The target is a peptidase C39-like domain-containing protein from Photorhabdus.

Target sequence, possibly a single domain: MFKHDNSQIVPTQRTKNTAGIPPSSDSFNGPLSLPKEKPQDFFLKQPHSGEQKSYCGYYALCHYMGKELDLNDFRDTVYKQYVDIGLPEDEIRQLIAEIGTGMEGIATGKYNFIESKDPTPGIDSGKFMAATNRYSGHWLTYMRDKLGKWWEYDSWKNRPTIIGNEQKLRNQLQTDQMTNIYYAD

Starting binder: MSEEEQEQLQNRIFLYKMIVNALDSGRLPSLSKKAMRIFIRVMEKLEKFLPEENRKIIREAMEKLRKLLE

Predicted structure:
């Protein structure tokens, strides 16, 4: 009965019997705590040290796309743009190391994201990336699950975390001083 | 405009947006002075290839960086 529950990925069967019981999970009990079902299993943790600590935009894009993208492809695109305007290689390396690589997918035309300063279209679409001032400049991805709850995919954390309803998401974006969101139709 | 010229313009707009996002996201105080000077040179090279509305924003960004370097 008191479960234990490997059910954390798959929603446990919710008992229609509201006697405060059903079958699974964390150990107890008032109303049973339902397992939270994140909208996507894929998650990447970003290194906090080294060159990749500034790559939060790349990780947010991987989360949006649900797969690990080729980082070198994005780095090469940024490198070529700086070469094109005449920067020497050591300066290009300095800029890439300090500002990261999050926006290359947009510039290459590989992903046709819509940019908005208003989060509403991204919220309506159910998935979007946000450029925010969290950690003094950070990109992350938000996704809505099948129950209408919003989840945060922040590559600086160890796992996706639940935010809650739309109003809680809007409050979080305001607290983080979101500047832009990006979403695809 | 040719396909190559369109791609070039789009790429320069991307660099402009990267710089503006870095400035707007609160990363400015964590940039090295060397990176700030490089950003100013990048913005100077980009300004003449951008639409006028983007030029105003880039001039404001350069002014902010110059104040931080003082």
């Amino acid at each position: 009965m008191f479960k234990h529950d490997n059910s954390q990925i798959v929603p446990t069967q919710r008992t229609k019997n509201t006697a405060g019981i059903p079958p699974s999970s964390d150990s107890f009990n008032g109303p049973l705590s339902l397992p939270k079902e994140k909208p996507q299993d894929f998650f990447l943790k970003q290194p906090h040290s080294g060159e990749q600590k500034s790559y939060c935009g790349y990780y947010a894009l991987c989360h949006y796309m649900g797969k690990e993208l080729d980082l070198n492809d994005f780095r090469d695109t940024v490198y070529k743009q700086y070469v094109d305007i005449g920067l020497p290689e050591d300066e290009i390396r300095q800029l890439i190391a300090e500002i990261g690589t999050g926006m290359e997918g947009i510039a290459t035309g590989k992903y046709n994201f819509i940019e908005s300063k208003d989060p509403t279209p991204g919220i309506d679409s159910g998935k979007f990336m946000a450029a925010t001032n969290r950690y003094s400049g950070h990109w992350l991805t938000y996704m809505r699950d099948k129950l209408g709850k919003w989840w945060e995919y922040d590559s600086w954390k160890n796992r996706p975390t639940i935010i809650g309803n739309e109003q809680k998401l809007r409050n979080q974006l305001q607290t983080d001083q979101m500047t832009n969101i990006y979403y695809a139709d | 405009m040719s396909e190559e010229e369109q791609e070039q313009l789009q790429n320069r707009i991307f660099l402009y947006k990267m710089i503006v996002n870095a400035l707007d996201s609160g990363r400015l105080p964590s940039l090295s002075k060397k990176a700030m000077r490089i950003f100013i040179r990048v913005m100077e090279k980009l300004e003449k290839f951008l639409p006028e509305e983007n030029r105003k924003i880039i001039r404001e960004a350069m002014e902010k960086l110059r104040k931080l370097l003082e």

All structures and binding effects here are computed, not measured.

## Variant 1: K34I+A35D

K34I+A35D is predicted to bind worse than the starting design, our baseline. In the binder's second helix, K34 only grazes target Q94, while A35 rests against target E98. The variant has no reliable modelled pose, but an aspartate beside E98 plausibly brings charge repulsion.

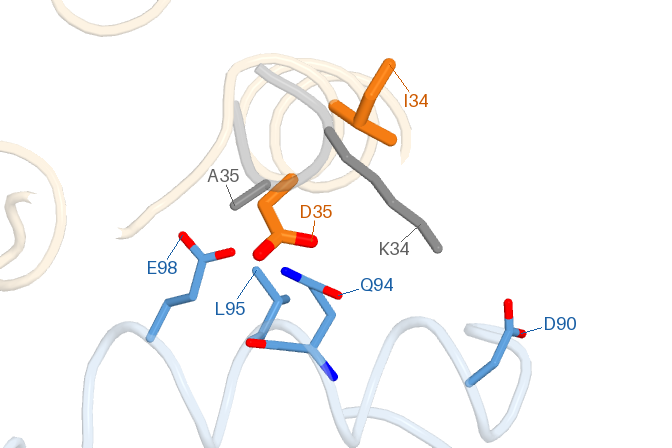
A35D and K34I overlaid on the baseline pose near target Q94 and E98, with old side chains gray, new ones orange and target residues blue. Only one of the repeated predictions is pictured each time, with dashes for its possible hydrogen bonds; only those that persist from model to model count as bonds in the text.

## Variant 2: F14W+K17Y+G26D

F14W+K17Y+G26D probably binds more loosely than the baseline, going by the prediction. Binder F14 and G26 have no consistent target contact here, but K17 in the first helix forms a salt bridge with target E115. Tyrosine cannot supply that charge, which may matter, though no dependable pose emerges.

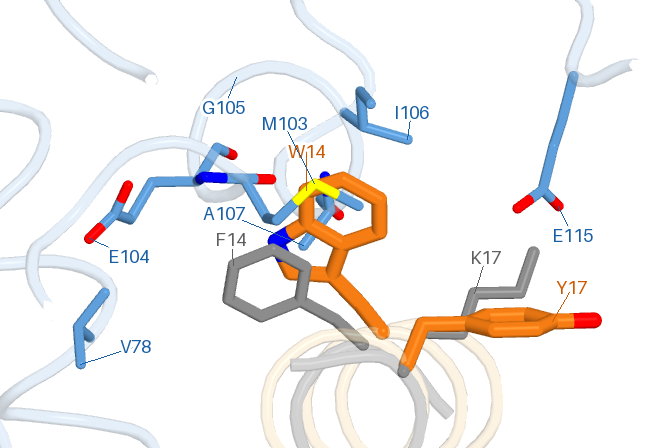
F14W and K17Y overlaid on the baseline pose, with target G105, I106 and E115.

## Variant 3: K17R+F49K+K64V

K17R+F49K+K64V leaves the binder with a tighter predicted hold. Binder R17 keeps the salt bridge to target E115, K49 brushes target I85 where F49 had no steady contact, and position 64 stays off the interface. These small differences don't clearly explain the gain. All three edits enter the baseline.

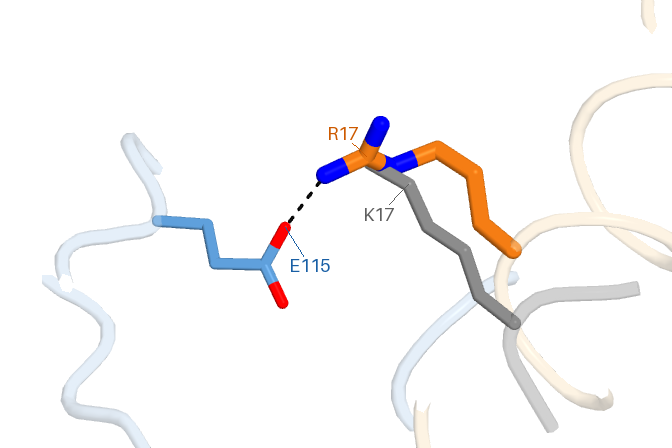
K17R beside target E115.

## Variant 4: D24P+L31H+V42A

For D24P+L31H+V42A, estimated affinity is far below the baseline's. Binder D24 pairs with target K117, loop residue L31 lies against target E98 and I99, and V42 against target Y82 and L87. The variant cannot be placed confidently. Proline removes a charge and may distort the first helix, while histidine and alanine offer less hydrophobic contact.

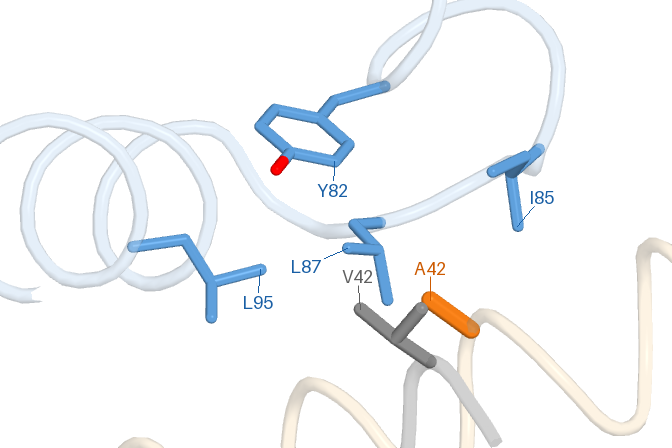
V42A among target Y82, I85, L87 and L95.

## Variant 5: F14H+S32H+I38K

F14H+S32H+I38K is predicted to bind much worse. In the current baseline, binder F14 covers target G105 and I106, S32 hydrogen-bonds to target E98 through both backbone and side chain, and I38 nestles among target L87, E91, Q94 and L95. No trustworthy pose results. Two nonpolar contacts become polar and a compact hydrogen bonder becomes bulky, so any of the three could be responsible.

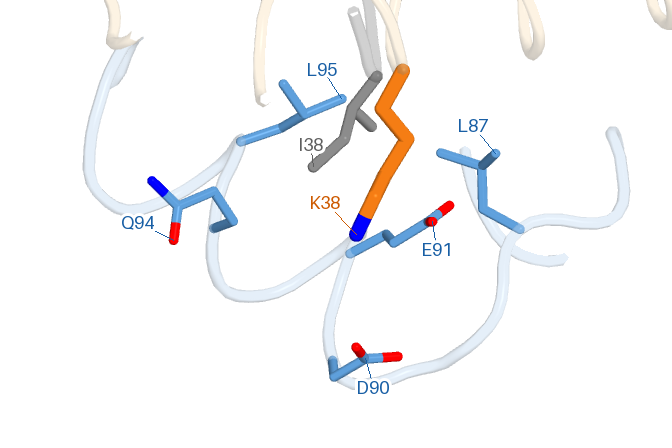
I38K overlaid on the baseline pose, with target L87, E91, Q94 and L95.

## Variant 6: N11T+M18F+K45Y

N11T+M18F+K45Y comes out far looser in the prediction. Binder N11 hydrogen-bonds to target Q81, M18 touches target I99 and G102, and K45 leans on target I85. The new pose is uncertain, but threonine may be too short, and rigid rings may not fit where flexible chains do.

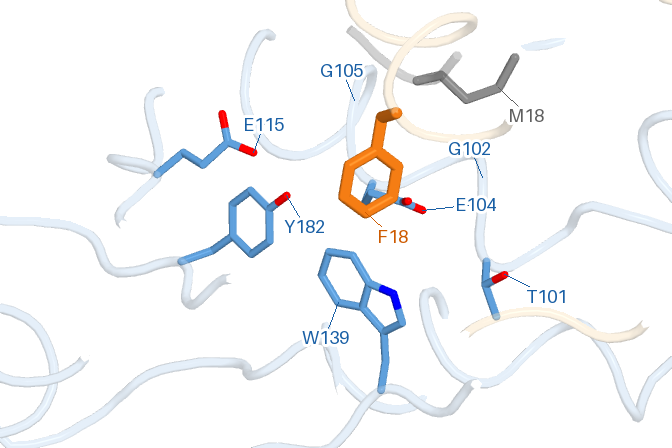
M18F overlaid on the baseline pose near target T101, G102 and E104.

## Variant 7: I13E+M18Q

I13E+M18Q greatly tightens the modelled hold. Binder position 13 has no steady contact before or after. Q18 gives up methionine's contact with target I99, keeps G102, and hydrogen-bonds to target Q81 and Y82. An amide of similar length plausibly satisfies polar groups that methionine cannot, although I13E is not tested separately.

Nearby, binder N11 moves its hydrogen bond from target Q81 to the K80 backbone, Q10 gains one to the target G109 backbone, and L15 leaves target I85. Both edits carry forward.

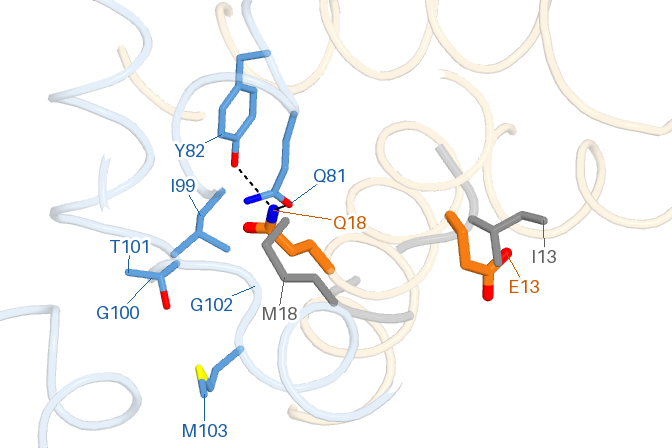
M18Q and I13E, with target Q81, Y82, I99 and G102.

## Variant 8: F14W+L15E+R41Q

The estimated affinity of F14W+L15E+R41Q is much lower than the new baseline's. Binder F14 now sits against target Q81, G105, I106 and G109, L15 against target Q81 and Y82, and R41 pairs with target E91. There is no reliable pose, but likely costs are a crowded ring, a charge replacing nonpolar packing, and a lost salt bridge.

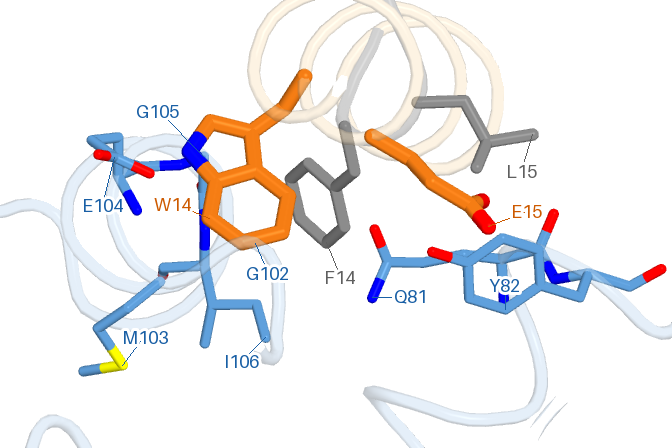
F14W and L15E overlaid on the baseline pose, with target Q81, Y82, G105 and I106.

## Variant 9: E7L+N21S

E7L+N21S is predicted to bind about equally well. Binder L7 only skims target K80, where E7 makes a salt bridge, while S21 preserves asparagine's hydrogen bond to target E104. Binder Q10 loses its bond to target G109, and K49 reaches target D84. The K80 bridge looks dispensable, and the baseline stays.

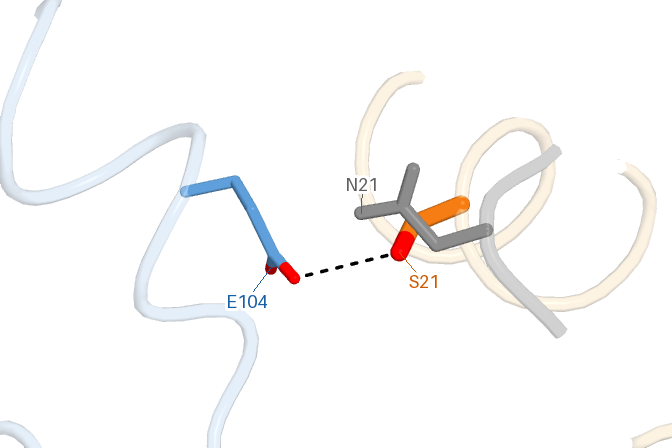
N21S beside target E104.

## Variant 10: Q18I+N21L

Q18I+N21L looks far looser than the baseline when modelled. Binder I18 contacts target T101 and G102, with a backbone hydrogen bond to T101, but the bonds to Q81 and Y82 disappear. L21 touches target T101 and E104 without hydrogen-bonding, and N11 shifts from target K80 to D84. Nonpolar side chains seem a poor substitute for this pair of amides.

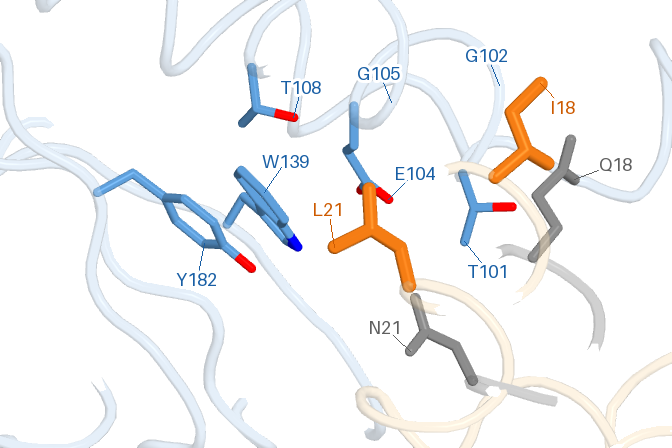
Q18I and N21L near target T101, G102 and E104.

## Variant 11: E7A+N21Y+F39L

E7A+N21Y+F39L loosens the predicted hold. Binder A7 loses target K80, and Y21 trades the hydrogen bond to target E104 for bonds to N180 and Y182. L39 still meets target L95 and I99, with a smaller side chain. Since variant 9 tolerates losing the K80 bridge, positions 21 and 39 are the likelier causes.

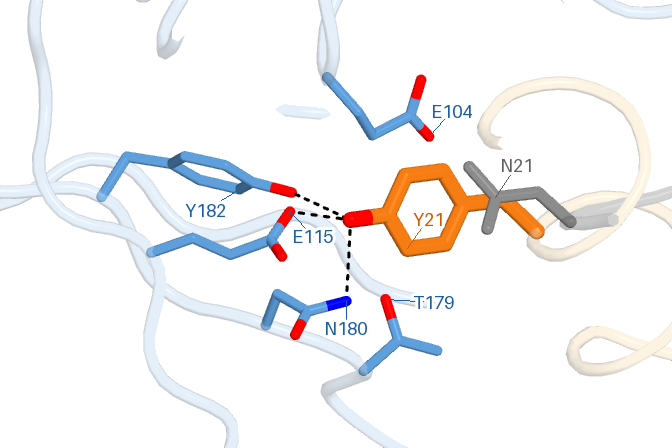
N21Y with target E104, N180 and Y182.

## Variant 12: L31E+A35V+I38L

Affinity for L31E+A35V+I38L is estimated to fall far below the baseline's. Binder L31 and A35 both lie against target E98, and I38 fills the patch around target L87 and L95. No convincing pose is found. Glutamate could repel E98, and valine and leucine may disturb a close fit.

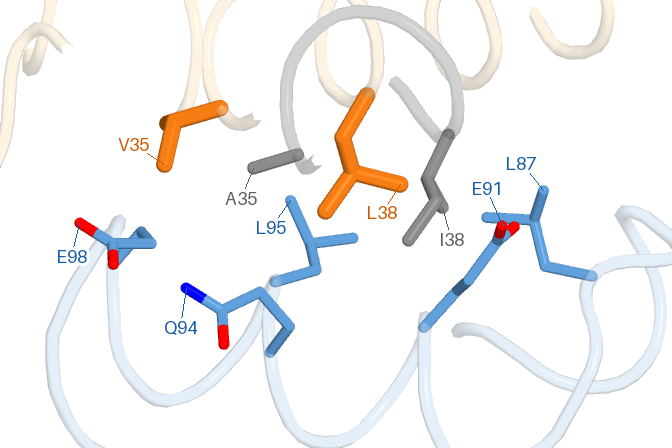
I38L and A35V with target L87, L95 and E98.

## Variant 13: N11T+L15Q

N11T+L15Q is expected to bind much worse. Binder T11 touches target D84 instead of K80 and Q81, losing the hydrogen bond. Q15 moves from target Q81 and Y82 to I85. Binder F14 also loses target I106, and Q10 loses G109, suggesting that the first helix sits less snugly.

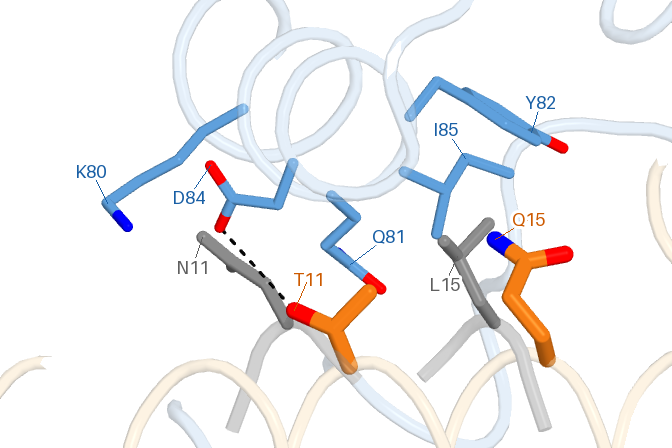
L15Q and N11T with target K80, Q81, Y82, D84 and I85.

## Variant 14: N11R+V42M

N11R+V42M is computed to be far looser than the baseline. Binder R11 gains a salt bridge to target D84 but drops the bond to the K80 backbone. M42 adds target Y82 and L95 to valine's I85 and L87. Meanwhile, binder E7, Q10 and F14 lose target K80, G109 and I106, respectively. The longer side chains may win local contacts by displacing their neighbours.

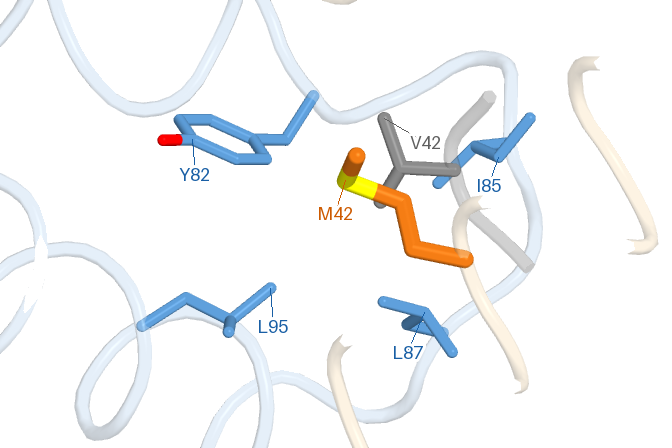
V42M among target Y82, I85, L87 and L95.

## Variant 15: Q8K+Q10R+S25T

Q8K+Q10R+S25T leaves the predicted hold tighter. Binder K8 rests on target D84 as Q8 did, R10 merely brushes target G109 instead of hydrogen-bonding, and position 25 still has no steady contact. Binder K49 gains a salt bridge to D84, while N11 packs less against target K80. Extra positive charge near D84 may help, though no edit is isolated. All three are kept.

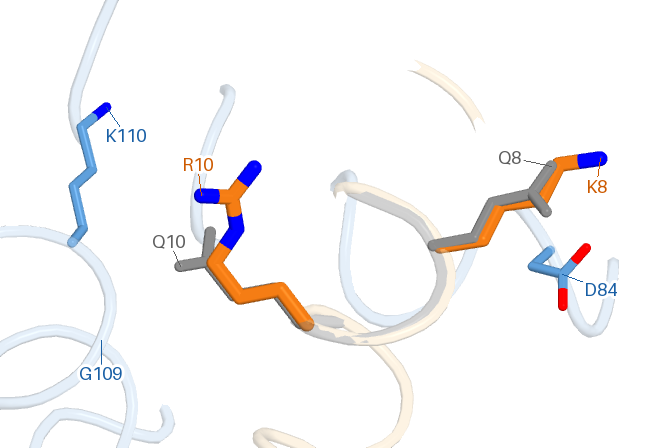
Q10R and Q8K with target D84, G109 and K110.

## What the target wants

The best design is variant 15, predicted to bind far better than the start. It carries Q8K+Q10R+I13E+K17R+M18Q+S25T+F49K+K64V.

Its sequence: MSEEEQEKLRNREFLYRQIVNALDTGRLPSLSKKAMRIFIRVMEKLEKKLPEENRKIIREAMEVLRKLLE

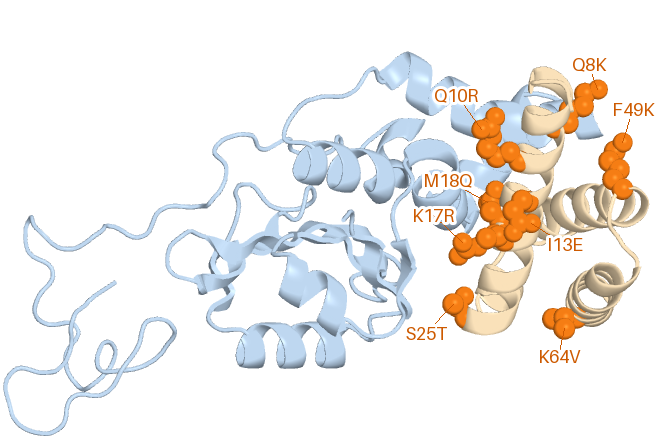
The whole complex, with the target pale blue, the binder pale orange and changed side chains as orange spheres.

The predictions favor a nonpolar core, with binder F14 over target G105 and I106, L15 on Y82, and L31, I38, F39 and V42 along target L87, L95 and I99. They also favor precisely sized polar groups: binder Q18 for target Q81 and Y82, N11 for the K80 backbone, asparagine or serine at 21 for E104, and S32 beside a small A35 for E98. Positive charges suit the target's acids, with binder R12 and K49 at D84, R17 at E115, and R41 at E91.

The predictions argue against acids near target E98, polar replacements in the core, and extra bulk at binder positions 11, 14, 18, 21, 35 and 42. Every variant combines edits, so each single-position preference remains an inference.